Designing a minibinder for Hfx-Cass5

The target is a bacterial integron cassette protein Hfx-Cass5 domain-containing protein.

Target sequence: MKKEILKKIEVLESGKLILILENKGQSYYQFVYREAAGVYWNPSLNGFISTEPKDWSYSKWFSHIVEVVNKTGIQLALSDNTEWIGLDSSDKEIILTEYSDQS

Starting binder: EPSYGKKPEEMTLEQLEKAILSSMKTLYDLAIYMIEWIKKNGGPENAEEFEDMVTMFRNLAKILIKKMEEYERQLQ

Modelled complex:
């Protein structure tokens, strides 16, 4: 399984959630996208992004993106250096509780 | 409405059909990408990256197969 460390968790001006990688992602990450999944790879921003905001919380969008990407063979991991931009503290706390970095 | 976050068992037949077609197109496009990638980057020094792409192809195929199995089950 390919491991990728998350550099930033960011809510964009569009309202979409993006999980930006620490290292440059591979061009084949574009094939994570399936229309039913609502998650795709953005090579310019170097991150996995939702296609649209929904009635879901950002913590639910985070877990959905991670699940979709992990099922393709890419393990996303938080680190102590992960930056959090535009998320409420409640969403951040939920994510940290559920997805704490093991290393 | 999109079926984001639904397991195959939670999807309607119409949602399964759409998801199956999307997954088939993704696998087809990835296969073409992998062929073109080998033409430009094939060699032992790049073997690990190719193995990662094969892993993604296999995982996407497993996802597709599960949806097809559920589609078949719902038709019975």
């Amino acid at each position: 399984m390919k491991k990728e460390i998350l550099k930033k968790i960011e809510v964009l001006e569009s309202g979409k959630l993006i999980l930006i990688l620490e290292n440059k992602g591979q061009s084949y990450y574009q094939f994570v996208y399936r229309e039913a999944a609502g998650v795709y790879w953005n090579p310019s921003l170097n991150g996995f992004i939702s296609t649209e905001p929904k009635d879901w919380s950002y913590s639910k969008w985070f877990s959905h993106i991670v699940e979709v990407v992990n099922k393709t063979g890419i393990q996303l991991a938080l680190s102590d250096n992960t930056e959090w931009i535009g998320l409420d503290s409640s969403d951040k706390e939920i994510i940290l509780t559920e997805y704490s970095d093991q290393s | 409405e999109p079926s984001y976050g639904k397991k195959p068992e939670e999807m309607t037949l119409e949602q399964l059909e759409k998801a199956i077609l999307s997954s088939m197109k993704t696998l087809y496009d990835l296969a073409i990408y992998m062929i073109e990638w080998i033409k430009k980057n094939g060699g032992p020094e790049n073997a690990e990256e190719f193995e990662d792409m094969v892993t993604m192809f296999r995982n996407l195929a497993k996802i597709l197969i599960k949806k097809m199995e559920e589609y078949e089950r719902q038709l019975q």

Every structure and binding effect described here comes from computation, not measurement.

1. Would the L21I, K67Y variant bind less well than the template, the best design so far? Prediction: no, it would bind better. Binder position 21, in helix 1, makes no steady contact before or after. In helix 2, K67 brushes target R34, while Y67 brushes A36 instead. The binder's Y4 also settles against target K54. These small shifts do not clearly explain the gain, but both changes enter the template.

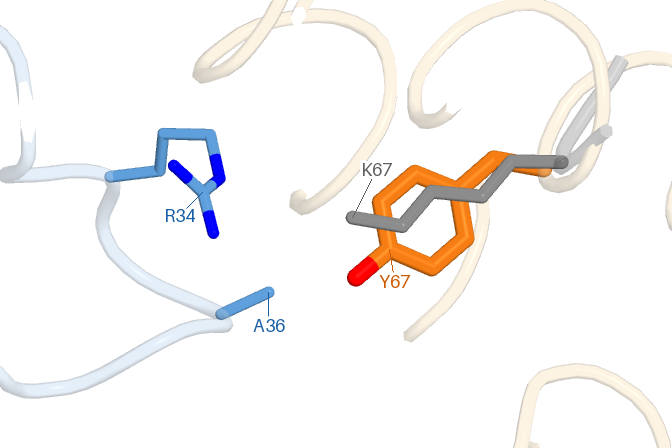
K67Y near target R34 and A36, with the old side chain gray, the new one orange and target residues blue. Here and below, any dashes link polar atoms that lie close in one sampled model; a bond that most other predictions lack is treated as absent in the text.

2. After S3Y, Y4K, G5L and S22Q, how well does this binder bind? Prediction: probably far less well than before. In the binder's opening loop, Y4 lies against target A36, A37, G38 and K54 and hydrogen-bonds to T51, whereas K4 meets only W56. In helix 1, Q22 loses serine's hydrogen bond to the target's E35 backbone. The new Y3 and L5 find contacts of their own, apparently too little compensation. The template stays.

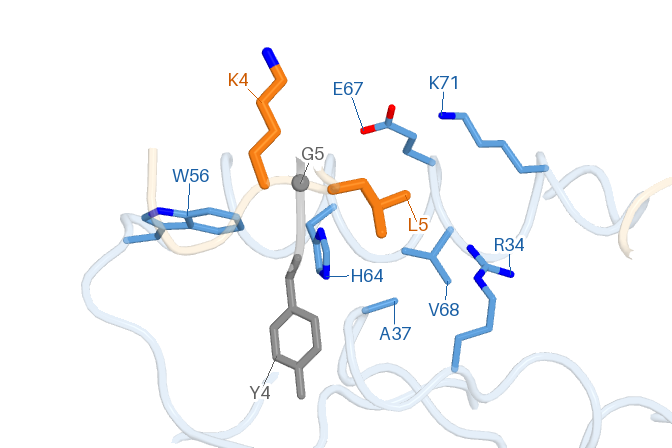
Y4K and G5L near target A37, W56, H64 and V68, with the old binder laid onto the new pose.

3. Does the S3G, S22Y, E49D, D52S variant retain, exceed or fall short of the template's binding? Prediction: it falls far short. Y22 rests on target Y33 and E35 but gives up serine's backbone hydrogen bond. The other three positions only graze the target in either form. Binder N59 also loses its hydrogen bond to target T72, and binder L60 leaves R34. The bulky tyrosine may disturb the fit, though it is not tested alone.

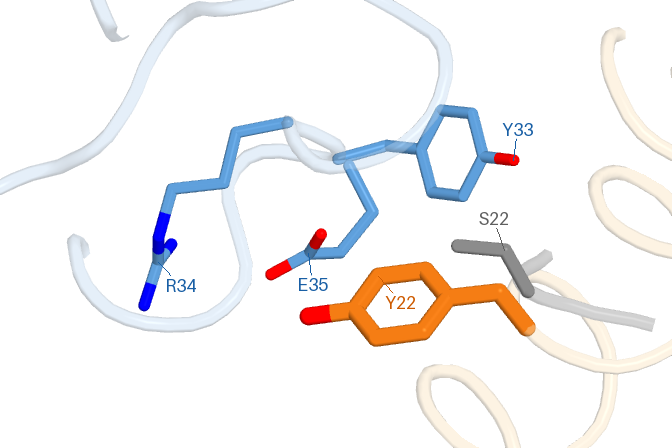
S22Y beside target Y33, R34 and E35.

4. Is binding better after Y33R and D52R, or not? Prediction: it is not, and the drop is large. The binder's Y33, in helix 1, hydrogen-bonds to target S27 and packs against Y28 and F31. Arginine keeps the bond and the F31 contact but loses Y28. In helix 2, R52 bonds to the target's M1 backbone while bringing a positive charge close to K2. Lost aromatic packing and charge repulsion could both contribute.

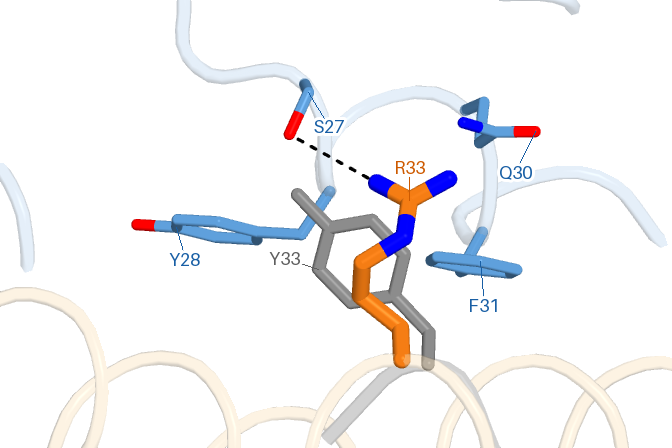
Y33R beside target S27, Y28, Q30 and F31.

5. Is the S3N, L30F, D52E, L60A variant predicted to improve on the template? Prediction: no, it is a long step backward. Binder F30 reaches target Y28 as well as F31, E52 hydrogen-bonds to Y28, and position 3 still just skims A36. But shortening L60 in helix 2 removes its contact with target R34, and binder S22 and T26 lose their bonds to the target's backbone. Those losses seem to outweigh the additions.

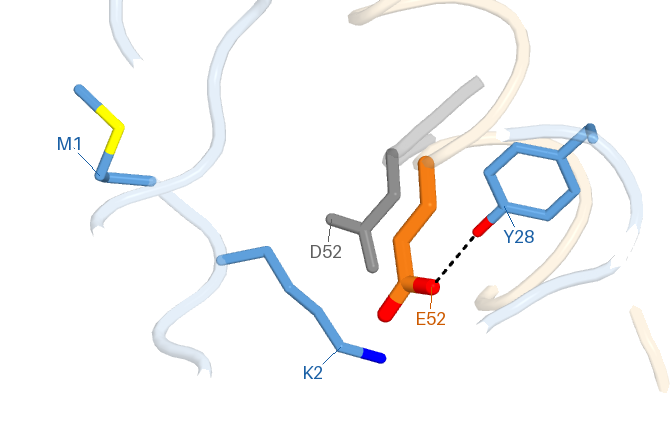
D52E near target M1, K2 and Y28.

6. Would passing over the K18R, S23D, L30F, D52N variant mean missing a better binder? Prediction: yes, it binds better. Helix 1 gains salt bridges from R18 to target E35 and from D23 to target R34, where the old residues made little or no contact. F30 again extends leucine's packing on target F31 to include Y28, while N52 stays peripheral. Matched charges and a broader aromatic contact plausibly help, although their shares cannot be separated. All four changes join the template.

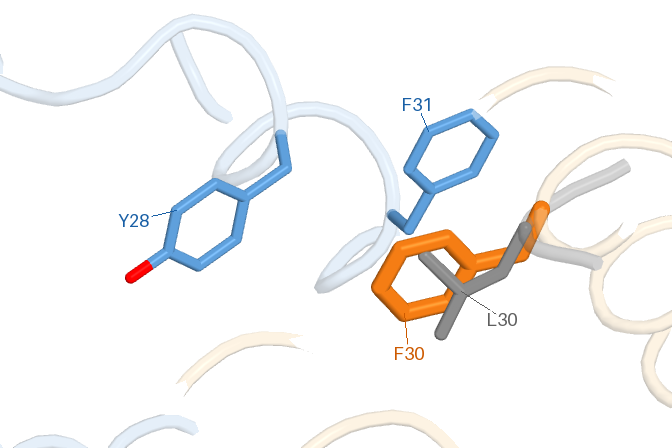
L30F beside target Y28 and F31.

7. Would the L60N variant bind less well than the template? Prediction: yes, far less well. Binder L60 lies against target F31 and R34, and with asparagine there, no reliable bound arrangement emerges. This change stands alone, so position 60 clearly matters to the prediction. A short polar amide is probably a poor cover for a phenyl ring and the hydrocarbon stem of an arginine.

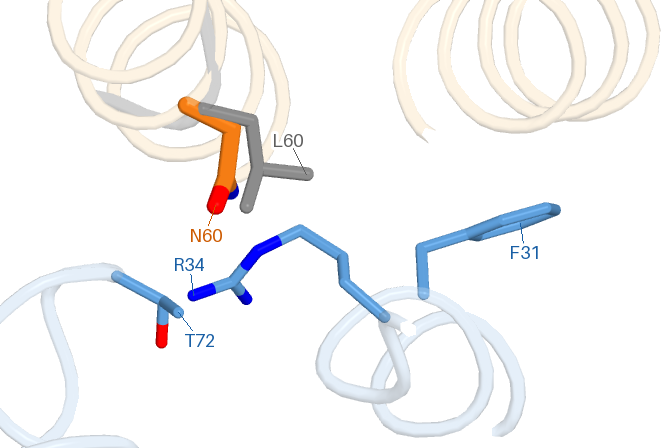
L60N near target F31, R34 and T72, with the variant laid onto the earlier design's pose.

8. After E1D and D23S, how well does this binder bind? Prediction: probably less well than before. At the binder's tip, E1 runs along target P53 through W56 and hydrogen-bonds to that loop's backbone, while the shorter D1 holds no lasting contact. S23 gives up the salt bridge to target R34 and only grazes it. Either loss could be responsible, and neither change is kept.

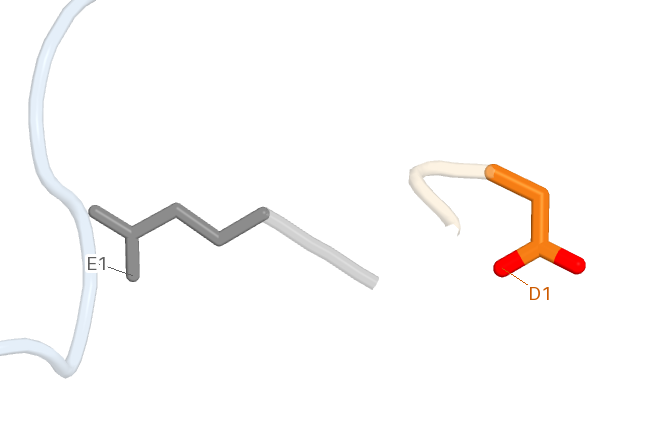
E1D, with the old binder laid onto the new pose and no target residue close enough to draw.

9. Does the E1M variant retain, exceed or fall short of the template's binding? Prediction: it roughly retains it. Methionine merely brushes target K54, giving up glutamate's hydrogen bonds but also removing a negative charge near target D55. These effects may cancel, or the tip may contribute little. That casts some suspicion on D23S in the previous trial. The template keeps E1.

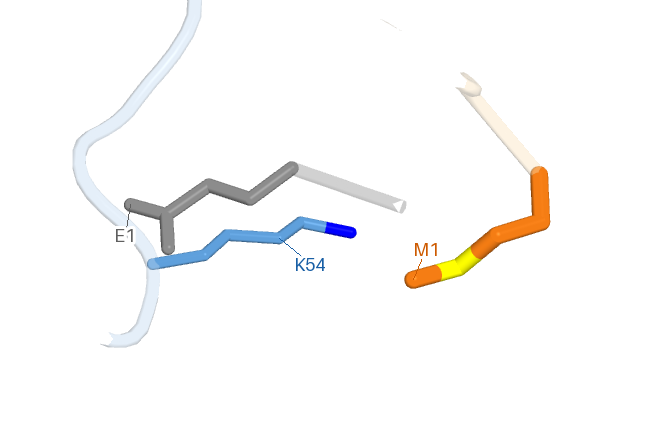
E1M near target K54, with the old binder laid onto the new pose.

10. Is binding better after M53F, or not? Prediction: no, it is much worse. Binder M53, in helix 2, packs against target Y28, and the phenylalanine variant yields no trustworthy complex. Both side chains are hydrophobic, so shape is the likelier issue: methionine can bend into a space that a rigid ring may not fit.

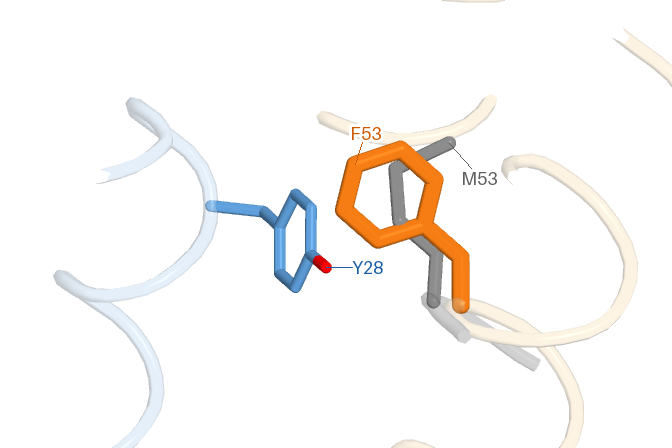
M53F beside target Y28, with the variant laid onto the earlier design's pose.

11. Is the M56S variant predicted to be an improvement on the template? Prediction: no, it is a major setback. From helix 2, binder M56 reaches across target Y28, F31, V32, T72 and I74. With serine, the binder cannot be placed on the target with confidence. A small hydroxyl side chain presumably leaves this largely nonpolar patch unfilled.

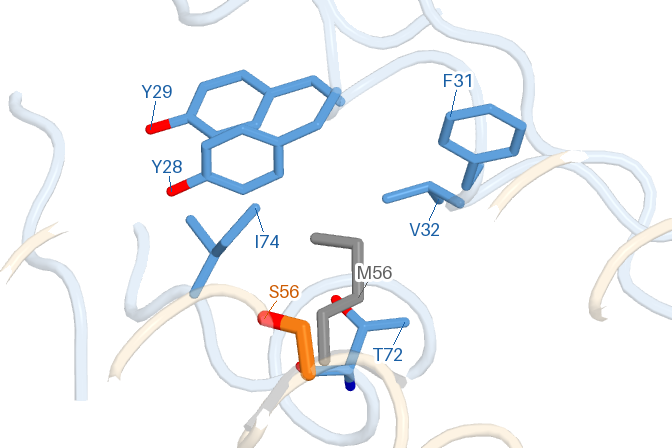
M56S among target Y28, F31, V32, T72 and I74, with the variant laid onto the earlier design's pose.

12. Would discarding the F30D, E49L variant mean losing a better binder? Prediction: no, binding declines steeply. Binder D30 still meets target F31 but loses Y28, and binder T26 slips off F31. In helix 2, L49 packs on target Q26, which glutamate only skimmed. The likely cost is placing a carboxylate against an aromatic surface that accommodates leucine or phenylalanine, though the two changes are not separated.

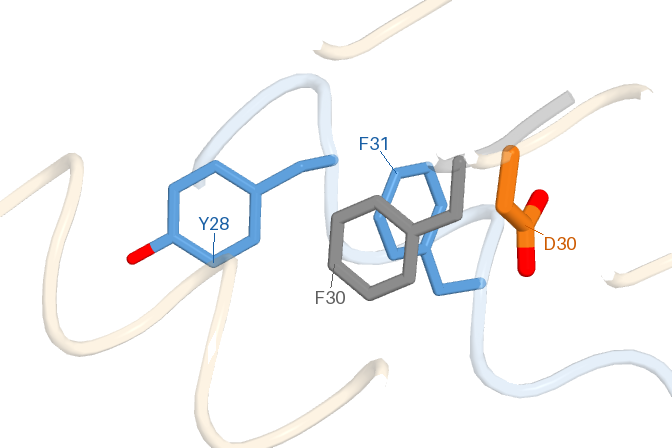
F30D beside target Y28 and F31.

13. Would the D23Q, L60K variant bind less well than the template? Prediction: no, about as well. Binder Q23 loses the salt bridge to target R34, but binder I63 and Y67 pick up contacts with that arginine. K60 keeps leucine's packing on target F31 and adds hydrogen bonds to the backbone of target F31 and Y33. Unlike asparagine, lysine has a long hydrocarbon stem, which may let it stand in for leucine. Gains and losses seem to balance, and the template stays.

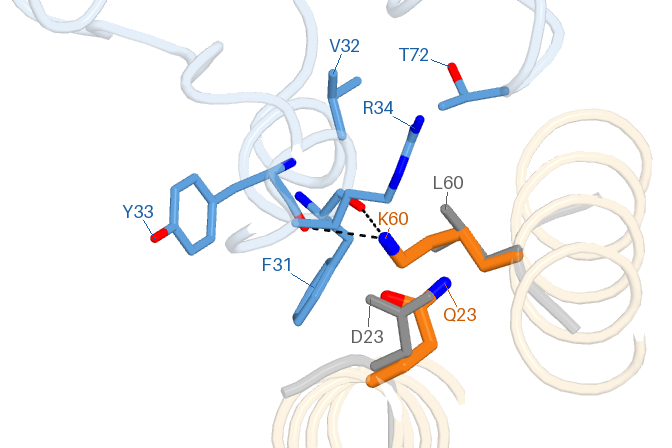
L60K and D23Q near target F31, Y33 and R34.

14. After D29A, how well does this binder bind? Prediction: probably better than before. Binder position 29, in helix 1, only skims target F31 with either residue. Alanine favors a helix and removes a charge from beside that ring, either of which could explain the gain. Farther off, binder Y4 gains packing and a backbone hydrogen bond with target K54, and binder R18 packs against E35. D29A goes into the template.

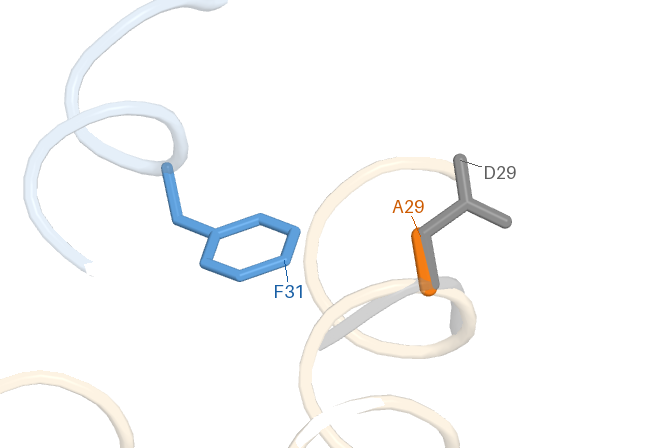
D29A beside target F31.

15. Does the S22W, T26Q variant retain, exceed or fall short of the template's binding? Prediction: it falls short. Binder W22 spreads over target Y33, R34 and E35 but loses serine's backbone hydrogen bond. Q26, a turn along helix 1, adds a bond to the target's F31 backbone while giving up threonine's packing on R34. The salt bridge from binder D23 also disappears. The larger residues may crowd a target loop that the smaller pair fits closely.

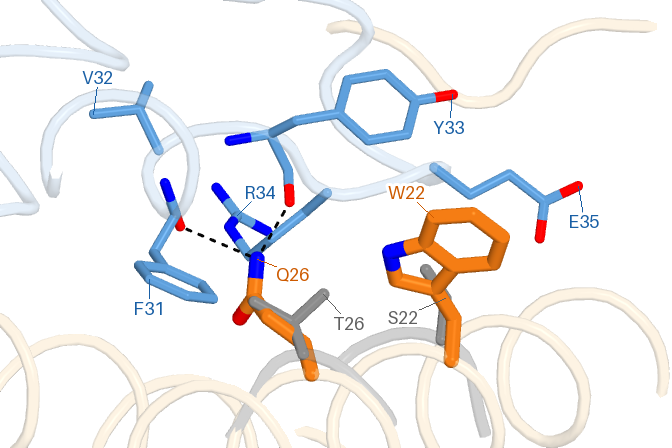
T26Q and S22W along target F31, Y33, R34 and E35.

16. Is binding better after S22E, or not? Prediction: no, it is worse. Binder E22 still packs on target E35 but no longer bonds to its backbone, and binder T26 loses its hold on target Y33 and R34. Charge repulsion may contribute, but uncharged replacements at 22 have also appeared only in designs that fare worse. The common thread seems to be the loss of a small hydroxyl side chain that fits against this loop.

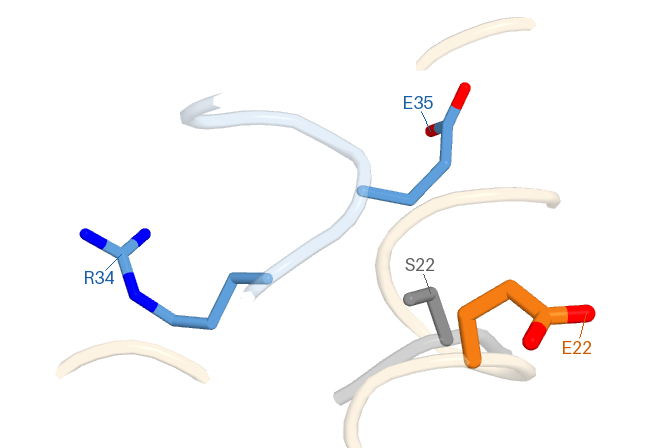
S22E beside target R34 and E35.

17. Is the Y4K, A19H, S22V, F30P variant predicted to improve on the template? Prediction: no, it falls far behind. No dependable bound structure emerges. The changes remove the binder's tyrosine from target A37, G38, K54 and W61, its hydroxyl from E35, and its phenyl ring from Y28 and F31, while enlarging a residue that only skims A36. Proline may also distort helix 1. With so much altered, no single cause can be assigned.

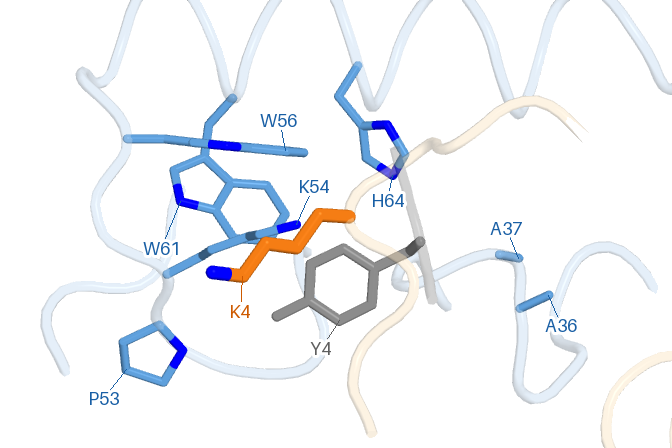
Y4K near target A37, K54, W56 and W61, with the variant laid onto the earlier design's pose.

18. Would setting aside the A29P variant mean missing a better binder? Prediction: no, binding declines. Proline grazes target F31 just as alanine does, but it lacks the backbone NH that a helix needs for hydrogen bonding. Binder L60 leaves target F31, and the contacts that Y4 and R18 gained with D29A disappear. Position 29 seems to act more through the binder's shape than through direct contact.

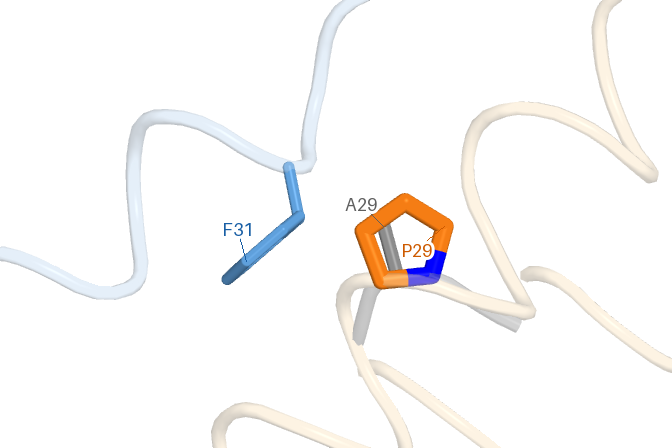
A29P beside target F31.

19. Would the K40E, A47R, N52D, L60S variant bind less well than the template? Prediction: yes, much less well. Binder positions 40 and 47 have no steady target contact either way, and 52 remains marginal. S60 still meets target F31 but loses R34. The whole binder shifts, and its Y4 comes away from target G38 and K54. Although L60S is not isolated, the result echoes the other short side chains tried at 60.

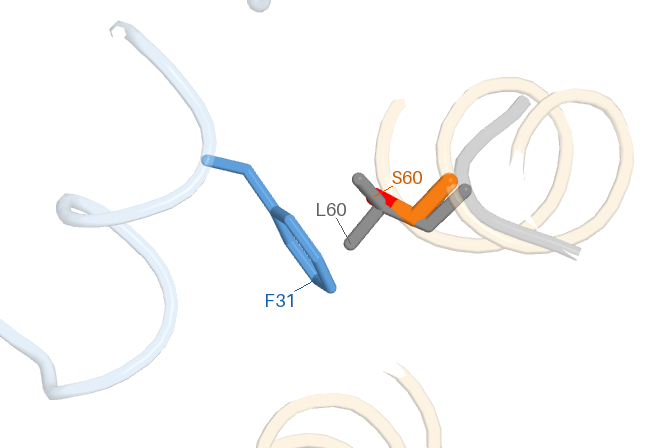
L60S beside target F31, with the old binder laid onto the new pose.

The best design is the template from trial 14, carrying K18R, L21I, S23D, D29A, L30F, D52N and K67Y. It is predicted to bind far better than the starting binder, with a confidently modelled interface.

Final binder: EPSYGKKPEEMTLEQLERAIISDMKTLYAFAIYMIEWIKKNGGPENAEEFENMVTMFRNLAKILIKYMEEYERQLQ

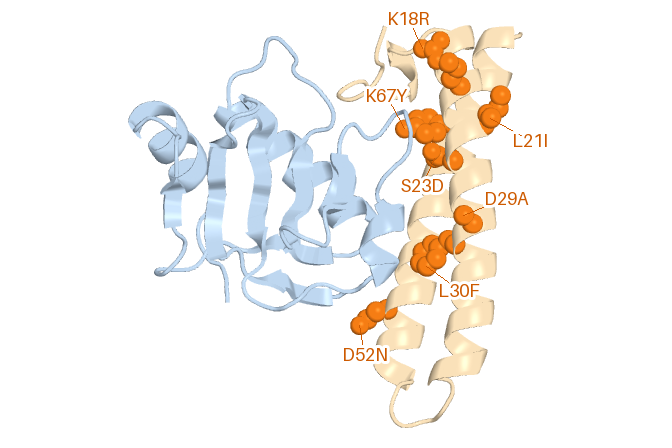
The final complex, with the target pale blue, the binder pale orange and the side chains that differ from the start as orange spheres.

What does this target want from a binder? Above all, the predictions favor hydrophobic cover for target Y28 and F31 and nearby T72 and I74. On the binder, that means aromatic rings at 30 and 33, flexible methionines at 53 and 56, and leucine at 60, where lysine's long stem may also serve. Binder N59 borders this patch with a hydrogen bond to the target's T72 backbone.

Along the target's Y33 to E35 loop, the predictions favor small hydroxyl side chains, binder S22 and T26, that bond to its backbone. Binder R18 and D23 pair with the opposite charges of target E35 and R34, although the D23 bridge appears replaceable. In the binder's opening loop, tyrosine is favored at 4, lying against target A37, G38, K54 and W61, while position 1 is more forgiving. Alanine is the best of the residues tried at 29.

The predictions argue against short polar residues at binder positions 56 and 60, a rigid ring at 53, larger residues at 22 and proline within helix 1. With less certainty, since these changes never come alone, they also disfavor charged replacements for the rings at 4, 30 and 33, and a positive charge at 52 beside target K2.